Mutational analysis of a nanobody designed against a bacterial ABC transporter ATP-binding protein

Target sequence: MKAVPPASRKERSAVIQARDLGAGYGPRAVLAKLSFDLPWRRASVVLGPGGSGKSTLLRALVNDRLGDGADFWVRGQLTLPVSAQAVVPQGRPAESRTLGELLGPDARQTLESVWACAPAAAVRLDRLRERPVALLPEGLWRLALLTVAIANKAPLVLLDEPEVGLSGDGVRWLARRLLMLRAERTVVLVTQHLPLARMVADHVLLLDEGMLVDQAPPRHFFDEPELRRHTC

Starting nanobody (VHH) sequence: QVQLQESGGGLVQAGGSLRLSCAASGSLFSNNVMGWYRQAPGKQRELVAAIKSSGSTEYANSVKGRFTISRDNAANTVYLQMNSLKPEDTAVYYCNVRDNLPGGLFINYWGQGTQVTVSS

In silico complex, binder last:
């Protein structure tokens, strides 16, 4: 297999741009009219309370209508710099395949490479690689899926609350990995975990009730007491 | 890592036909969806046609009856036969593969696009 050349300069210089972006399901509008730019090769964090539309925004950003989502619609303008997108969702999979099967014949090498910044994560997951992903300990199945996403080398990685269920050590491993990832690729992270967001964000979007309330560098959001109440 | 290679685009007169193909290199999970999107200047990328690994198909209303999507699962290749082409079909056509895992993890692959131009 020959490697595909990197995306054209035009594709990489086209930041993710949304203008009057709306999305919803059938008659239910979830996102109103959102306009924003997400910087290339940086980590953008989407904050907001439950029900604010964060997961729907991730789905709209991939502009993916091939999934089994009934009645999902997107309107407005969205510019995407994509050759691939890896999407790591919230829910525990009903996946019967083992971590080893998902990672392939080089599973140990893949784990060691992805988690070089946190070798304990590689060791823990490697010991569990013959277990079905659905039966991995809470949180560890998320790191397993993240491993697959990172190994894909997609220039855009989208993560929907990847920290849920992780121990303190697990969140630390995740944060270290995301800090490395944001230097190499474009990352969009949906989370309510303020410490994680503070550690990894280069840019913040604040959603509330399907509307973009604010967008700014992280210092604007994490030093404001009112903002913290809104995001928790 | 999966890479997509499109071919078959070009310039054609209205009423003519083109056949696009897209081969996916690398391994895919058994539950995947292949498809074609298009993007005309100043417009959002829109779904044209999709086909599941089961063979189930979906088409945009604007192309029903004129375009046919098919796939070769052994070759991981998707095809779009475009008949009765109209100037409004002019766009960059992108191959897309959504490779699914249960529980919602998916990897969404895009080709680099191939230009289709329909002259009047």
């Amino acid at each position: 297999m020959k490697a595909v050349p990197p995306a054209s300069r035009k594709e990489r210089s086209a930041v993710i741009q949304a203008r009057d972006l709306g999305a919803g399901y059938g008659p239910r509008a979830v996102l109103a009219k959102l306009s924003f730019d997400l910087p290339w090769r940086r980590a953008s964090v989407v904050l907001g309370p439950g029900g604010s539309g964060k997961s729907t925004l991730l789905r709209a950003l991939v502009n993916d209508r091939l999934g089994d989502g009934a009645d999902f619609w997107v309107r407005g303008q969205l510019t995407l710099p994509v050759s691939a997108q890896a999407v790591v969702p919230q829910g525990r999979p009903a996946e019967s395949r083992t971590l080893g099967e998902l990672l392939g014949p080089d599973a140990r090498q893949t784990l060691e490479s992805v988690w070089a910044c946190a070798p304990a994560a590689a060791v823990r997951l490697d010991r569990l690689r013959e277990r079905p992903v659905a039966l991995l300990p809470e949180g560890l199945w998320r790191l397993a899926l993240l491993t697959v996403a990172i190994a894909n080398k997609a220039p855009l990685v989208l993560l929907d609350e990847p920290e849920v269920g992780l121990s303190g050590d697990g969140v630390r491993w995740l944060a270290r990995r995301l800090l490395m990832l944001r230097a190499e690729r474009t990352v969009v992270l949906v989370t309510q975990h303020l410490p994680l967001a503070r550690m990894v964000a280069d840019h913040v979007l604040l959603l509330d009730e399907g509307m973009l309330v604010d967008q700014a560098p992280p210092r604007h959001f994490f030093d404001e007491p009112e903002l913290r109440r809104h995001t928790c | 890592q999966v890479q997509l290679q499109e071919s078959g685009g070009g310039l054609v007169q209205a009423g003519g036909s083109l056949r696009l193909s897209c081969a996916a290199s690398g391994s895919l999970f058994s539950n995947n969806v292949m498809g074609w999107y298009r993007q005309a200047p100043g417009k959002q990328r829109e779904l044209v046609a999709a086909i599941k690994s089961s063979g189930s198909t979906e088409y945009a209303n604007s192309v029903k009856g004129r375009f046919t999507i098919s796939r070769d699962n052994a070759a991981n290749t998707v095809y779009l036969q475009m008949n009765s082409l109209k100037p409004e079909d002019t766009a960059v056509y992108y191959c897309n593969v959504r490779d699914n895992l249960p529980g919602g993890l998916f990897i969404n692959y895009w080709g680099q696009g191939t230009q289709v131009t329909v002259s009047s």

Both chains are numbered sequentially, without an antibody numbering scheme. All structures are computed, and every binding effect is a prediction rather than a measurement. Target residues are identified as such; all others belong to the binder.

The site centers on a target strand, Ala84 to Val88, with which the end of CDR3 pairs through backbone hydrogen bonds. Nearby lie a target helix bearing Leu145, Val148 and Ala149, and target loops bearing Asp64, Leu66, Glu95 and Arg97. Each variant derives from the parent sequence, the best design so far.

(1) The Gly103Ala/Leu105Tyr/Tyr109Ala variant is a weaker predicted binder than the parent sequence. It has no reliable pose. In the parent CDR3, Gly103 grazes the target, Leu105 rests against target Val88, Pro89 and Leu145, and Tyr109 hydrogen-bonds to target Asn152. Alanine cannot make that bond, and tyrosine may crowd the leucine site.

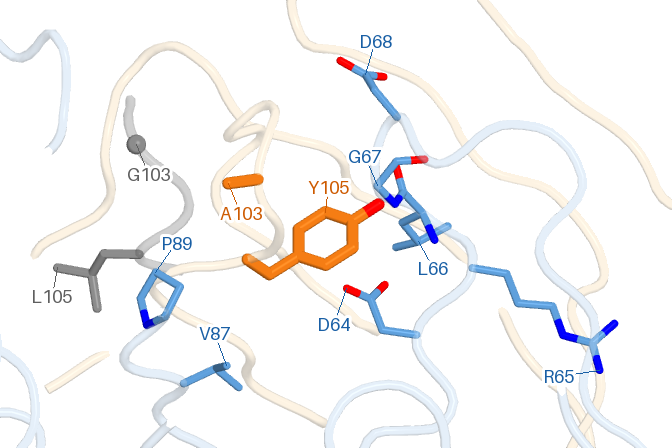
Leu105Tyr and Gly103Ala overlaid on the parent pose near target Asp64, Val87 and Pro89, with old side chains gray, new ones orange and target residues blue. Here and below, any dashes link polar atoms that lie close in one sampled model; the discussion ignores those that don't recur across predictions.

(2) In silico, the Asn100Asp/Phe106Tyr variant's affinity improves over the parent sequence. Tyr106 keeps phenylalanine's contacts with target Val62 and Val87 and adds a hydrogen bond to target Asp64, although framework Trp110 loses its packing against target Ser83. Neither residue at 100 makes a lasting contact, so the new hydroxyl is the likelier contributor. Both mutations are carried forward.

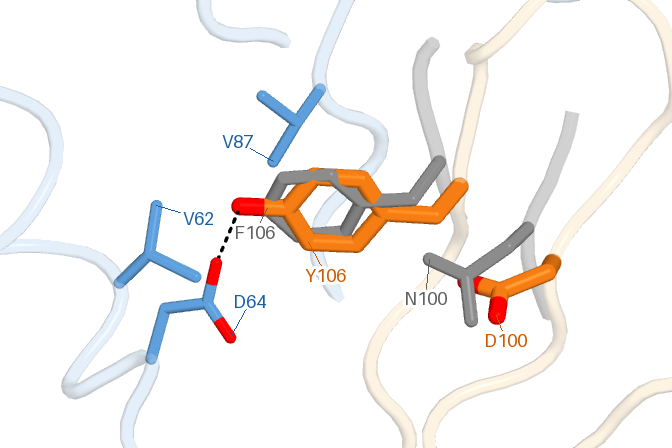
Phe106Tyr and Asn100Asp with target Val62, Asp64 and Val87.

(3) The Arg98Phe/Tyr106Met variant's modeled grip on the target is much looser than before. Its placement is uncertain. The mutations remove two CDR3 partners of target Asp64, the Arg98 salt bridge and the Tyr106 hydroxyl, plausibly leaving that carboxylate among nonpolar groups.

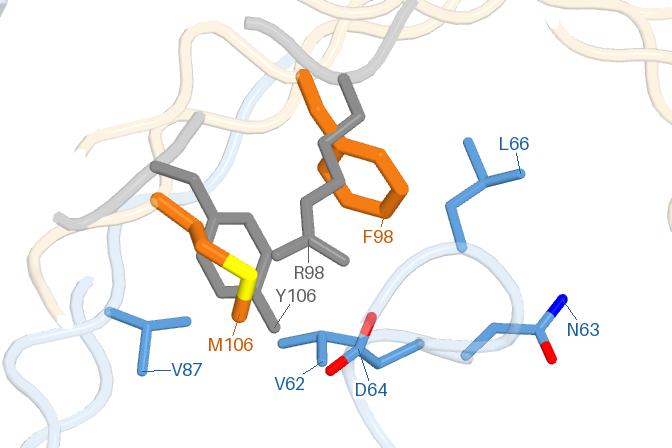
Tyr106Met and Arg98Phe with target Val62, Asp64, Leu66 and Val87.

(4) Relative to the parent sequence, Gly104Lys/Ile107Asp makes the nanobody a far poorer predicted binder. No dependable complex emerges. Gly104 lies close to target Val87 and Pro89, where lysine may not fit. Ile107 covers target Ala86 and Asn152, and burying aspartate there would probably be costly.

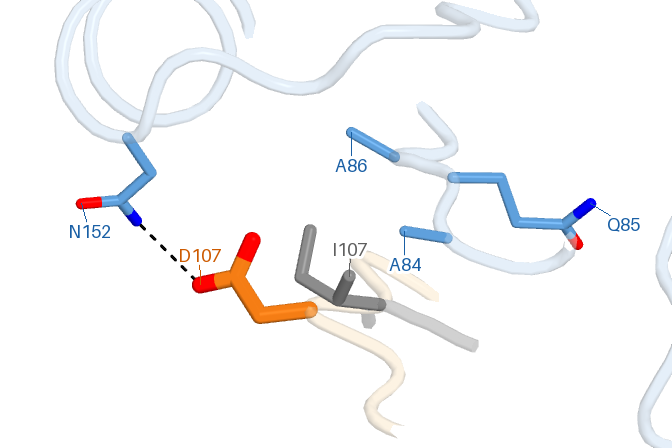
Ile107Asp with target Ala84, Gln85, Ala86 and Asn152.

(5) The binder with Val33Glu/Gly35Ala/Tyr109Ile is expected to bind much less avidly than the parent sequence. The pose is unresolved. Glutamate puts a charge where CDR1 Val33 meets target Leu66, and isoleucine cannot reproduce the Tyr109 hydrogen bond to target Asn152. Gly35 has no regular contact to lose.

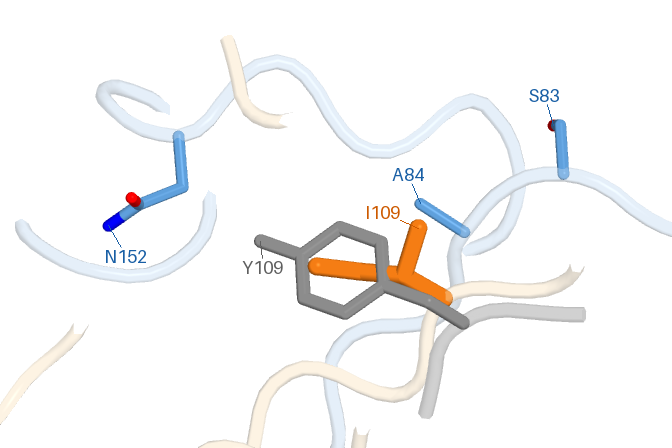
Tyr109Ile with target Ser83, Ala84 and Asn152.

(6) The Gly35Asn/Leu105Tyr variant is predicted to bind far less avidly than the parent sequence. As in variant 1, Tyr105 accompanies an unreliable pose. Leu105 sits among target Val88, Val148 and Ala149, which may leave too little room for a phenol ring, though Asn35 could also contribute.

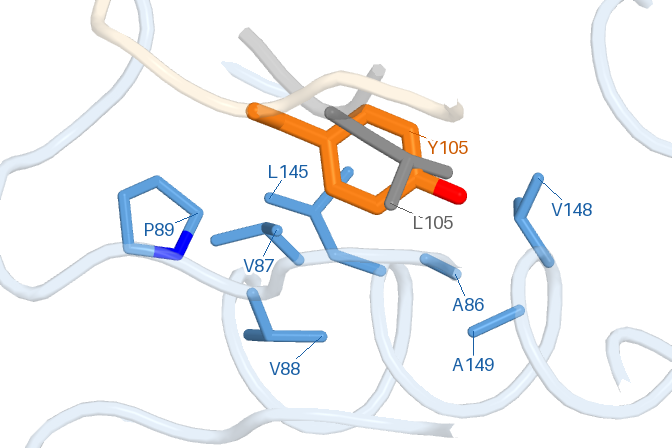
Leu105Tyr with target Val88, Leu145, Val148 and Ala149.

(7) The Gly35Val/Leu105Met/Ile107Leu variant is a weaker binder than the parent sequence in the model. Met105 trades target Val88 for Pro89 and Leu145, while Leu107 keeps isoleucine's partners. Val35 reaches target Leu66, but framework Tyr37 loses contact with that residue and Arg98 loses its hydrogen bond to the Leu66 backbone. Valine may be displacing better interactions.

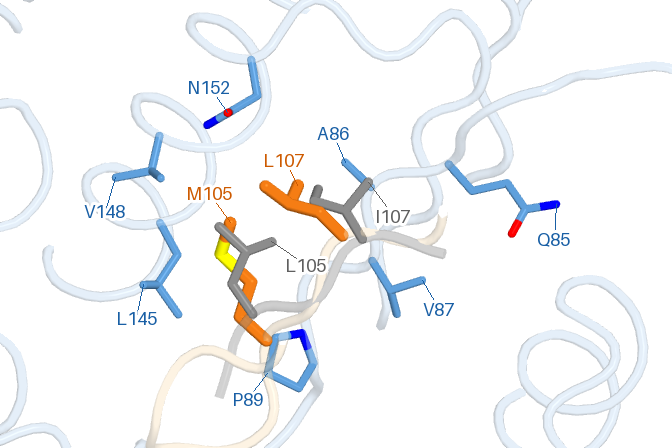
Leu105Met and Ile107Leu with target Ala86, Pro89, Leu145, Val148 and Asn152.

(8) In silico, the Phe29His/Pro102Ile/Leu105Lys variant's affinity declines sharply relative to the parent sequence. It cannot be placed with confidence. Lys105 brings charge to a hydrophobic site, and Ile102 removes a proline that lies against target Arg97 and Leu102 and may stiffen CDR3. Phe29, in CDR1, only brushes target Arg97 in the parent.

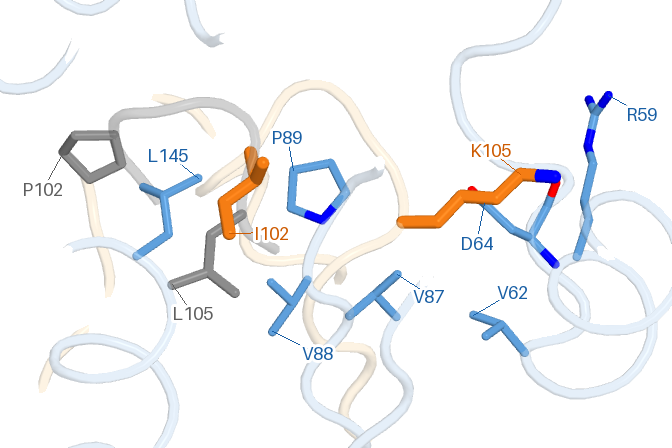
Leu105Lys and Pro102Ile overlaid on the parent pose near target Val88, Pro89 and Leu145.

(9) The Ser30Arg/Asp100Leu/Leu101Tyr variant's computed grip is looser than before. Tyr101 settles against target Val148, which leucine only skims, while Tyr106 loses target Val62. Positions 30 and 100 stay clear of the target before and after, so the contacts do not readily explain the decline.

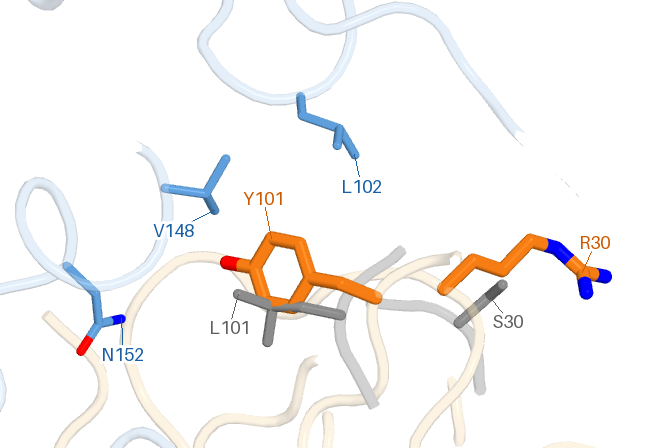
Leu101Tyr and Ser30Arg with target Leu102, Val148 and Asn152.

(10) Relative to the parent sequence, Phe29Val/Leu101Trp/Tyr109Asn gives a much poorer predicted binder. Trp101 lies against target Glu95 and Leu145, and Pro102 loses target Arg97, suggesting that the indole shifts the loop. Asn109 gives up tyrosine's packing on target Ala84 and its hydrogen bond to target Asn152. Position 29 remains marginal.

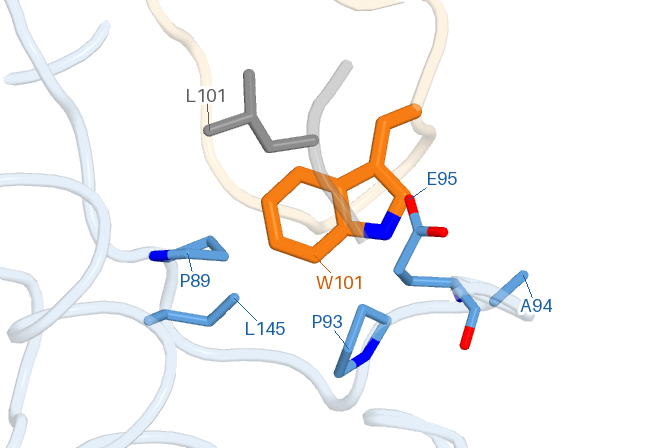
Leu101Trp, with the parent overlaid on the variant pose, near target Glu95 and Leu145.

(11) The binder with Val33Thr/Arg98Leu/Asn108Thr should, by prediction, bind far less avidly than the parent sequence. No trustworthy pose results. As in variant 3, the salt bridge to target Asp64 is forfeited. The threonines also alter the residues that meet target Leu66 and Gln85, so the effects cannot be separated.

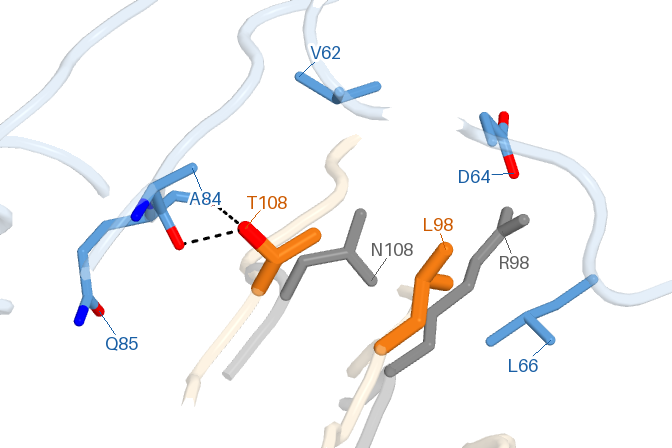
Asn108Thr and Arg98Leu with target Asp64, Leu66 and Gln85.

(12) The Phe29Gln/Gly35Ala/Leu101Tyr variant is predicted to bind much more avidly than the parent sequence. Tyr101 rests on target Leu102 and Val148. The backbones of Asp100 and Tyr101 gain hydrogen bonds to target Arg97, and that of Gly103 gains one to target Trp141, while Leu105 loses target Val88. Gln29 makes only glancing contacts and Ala35 has no steady ones.

Ala35 and Tyr101 each occur in an earlier, weaker variant, so the gain probably depends on a combination that reseats CDR3. All three mutations are carried forward.

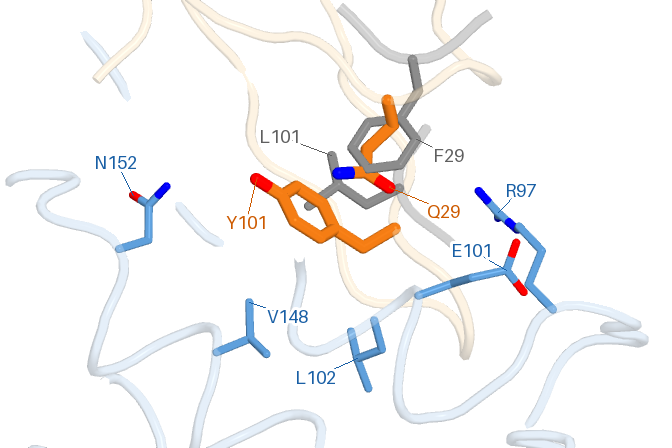
Leu101Tyr and Phe29Gln with target Arg97, Glu101, Leu102 and Val148.

(13) The Val33Thr/Asn108Tyr/Tyr109Gly variant is a far weaker predicted binder than the parent sequence. Thr33 still meets target Leu66. Tyr108 gains a hydrogen bond to target Asp64 but loses asparagine's side-chain bond to target Gln85, and Gly109 gives up packing against target Ala84. Backbone bonds from Tyr101 to target Arg97 and Gly103 to target Glu95 also disappear, suggesting a displaced loop.

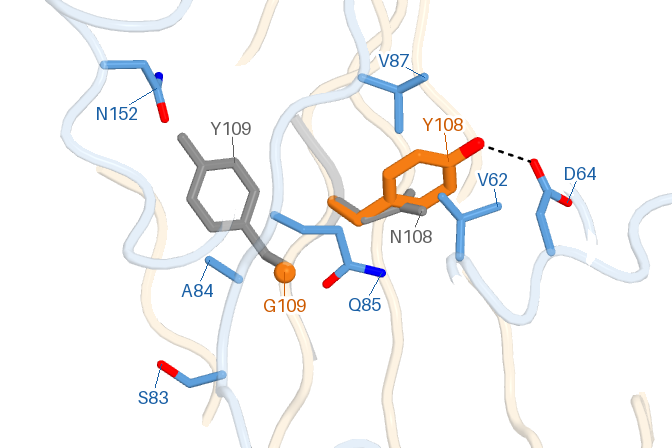
Asn108Tyr and Tyr109Gly with target Asp64, Ser83, Ala84 and Gln85.

(14) In silico, the Gly103Asn/Tyr106Phe/Asn108Gln variant's affinity falls well below that of the parent sequence. Phe106 and Gln108 preserve the strand pairing. Asn103 touches target Pro93 and Leu145 but lacks glycine's backbone bonds to target Glu95 and Trp141, and both backbone bonds to target Arg97 are lost. A side chain at 103 may prevent the loop's close approach.

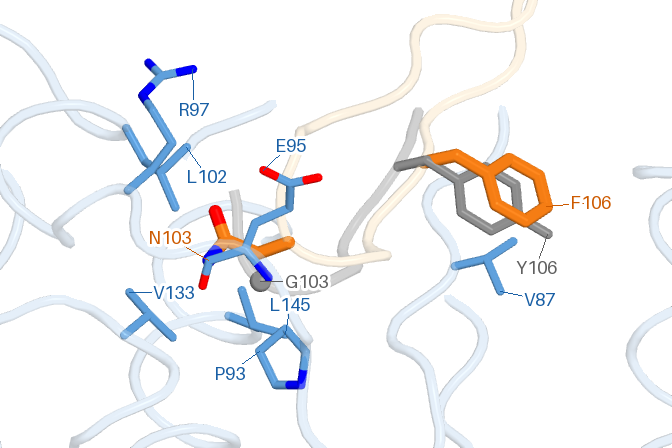
Gly103Asn and Tyr106Phe with target Val87, Pro93, Glu95 and Leu145.

(15) The Tyr106His/Ile107Leu variant's modeled grip is much looser than before. His106 keeps target Val87, and Leu107 keeps target Ala86 and Asn152, so local contacts do not explain the result. Asp100 and Tyr101 again lose their bonds to target Arg97, perhaps because small shape changes propagate along CDR3.

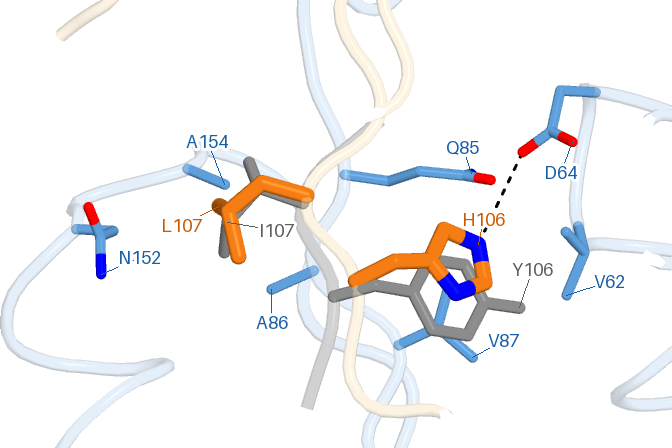
Tyr106His and Ile107Leu with target Ala86, Val87 and Asn152.

(16) Relative to the parent sequence, Gln29Phe/Ala35Gly/Asp100Leu makes the nanobody a far poorer predicted binder. Phe29 packs against target Arg97 and Leu102, while Tyr101 loses both partners and Leu100 lacks aspartate's backbone bond to target Arg97. Position 35 still has no steady contact. Phenylalanine may compete with Tyr101 for this surface, which would also fit variant 9, although both variants carry Leu100 and Gly35 too.

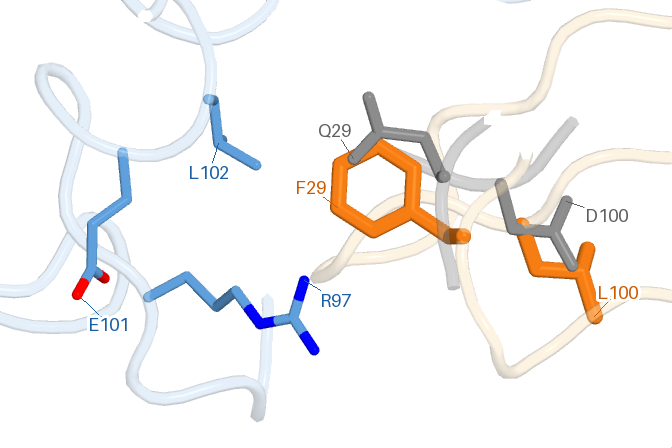
Gln29Phe and Asp100Leu with target Arg97, Glu101 and Leu102.

The best design is variant 12, carrying Phe29Gln, Gly35Ala, Asn100Asp, Leu101Tyr and Phe106Tyr. It has a confidently modeled interface and is predicted to bind far better than the starting nanobody.

Final sequence: QVQLQESGGGLVQAGGSLRLSCAASGSLQSNNVMAWYRQAPGKQRELVAAIKSSGSTEYANSVKGRFTISRDNAANTVYLQMNSLKPEDTAVYYCNVRDDYPGGLYINYWGQGTQVTVSS

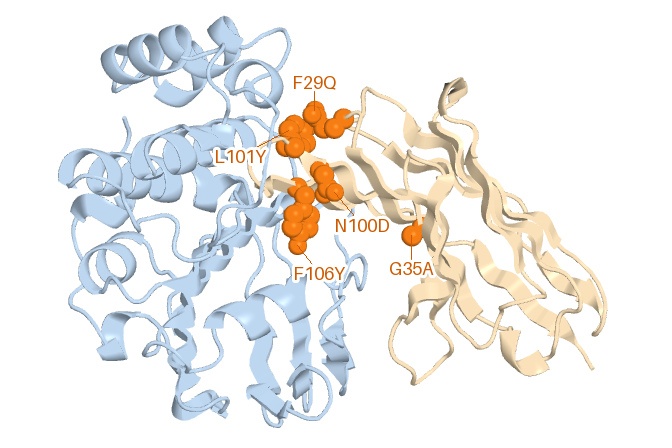
The final complex, with the target pale blue, the binder pale orange and side chains that differ from the start as orange spheres.

Because no mutation is tested alone, positional preferences remain inferences. The predictions favor a CDR3 that pairs with the target strand through Tyr106 and Asn108, extended by framework Trp110. They favor aliphatic side chains at 105 and 107, specifically leucine against target Val148 and Ala149 and isoleucine against target Ala86, with Tyr109 covering target Ala84. Arg98 supplies a positive charge for target Asp64, and Val33 a nonpolar contact for target Leu66.

The predictions also favor Asp100, Tyr101, Pro102 and Gly103, alongside Gln29 and Ala35, an arrangement that lets the loop backbone bond to target Glu95, Arg97 and Trp141. They disfavor charge at 33, 105 or 107, tyrosine at 105, side chains at 103 or 104, and replacement of Arg98 or Tyr109. Added contacts are best avoided when they cost the CDR3 backbone its hydrogen bonds to target Arg97.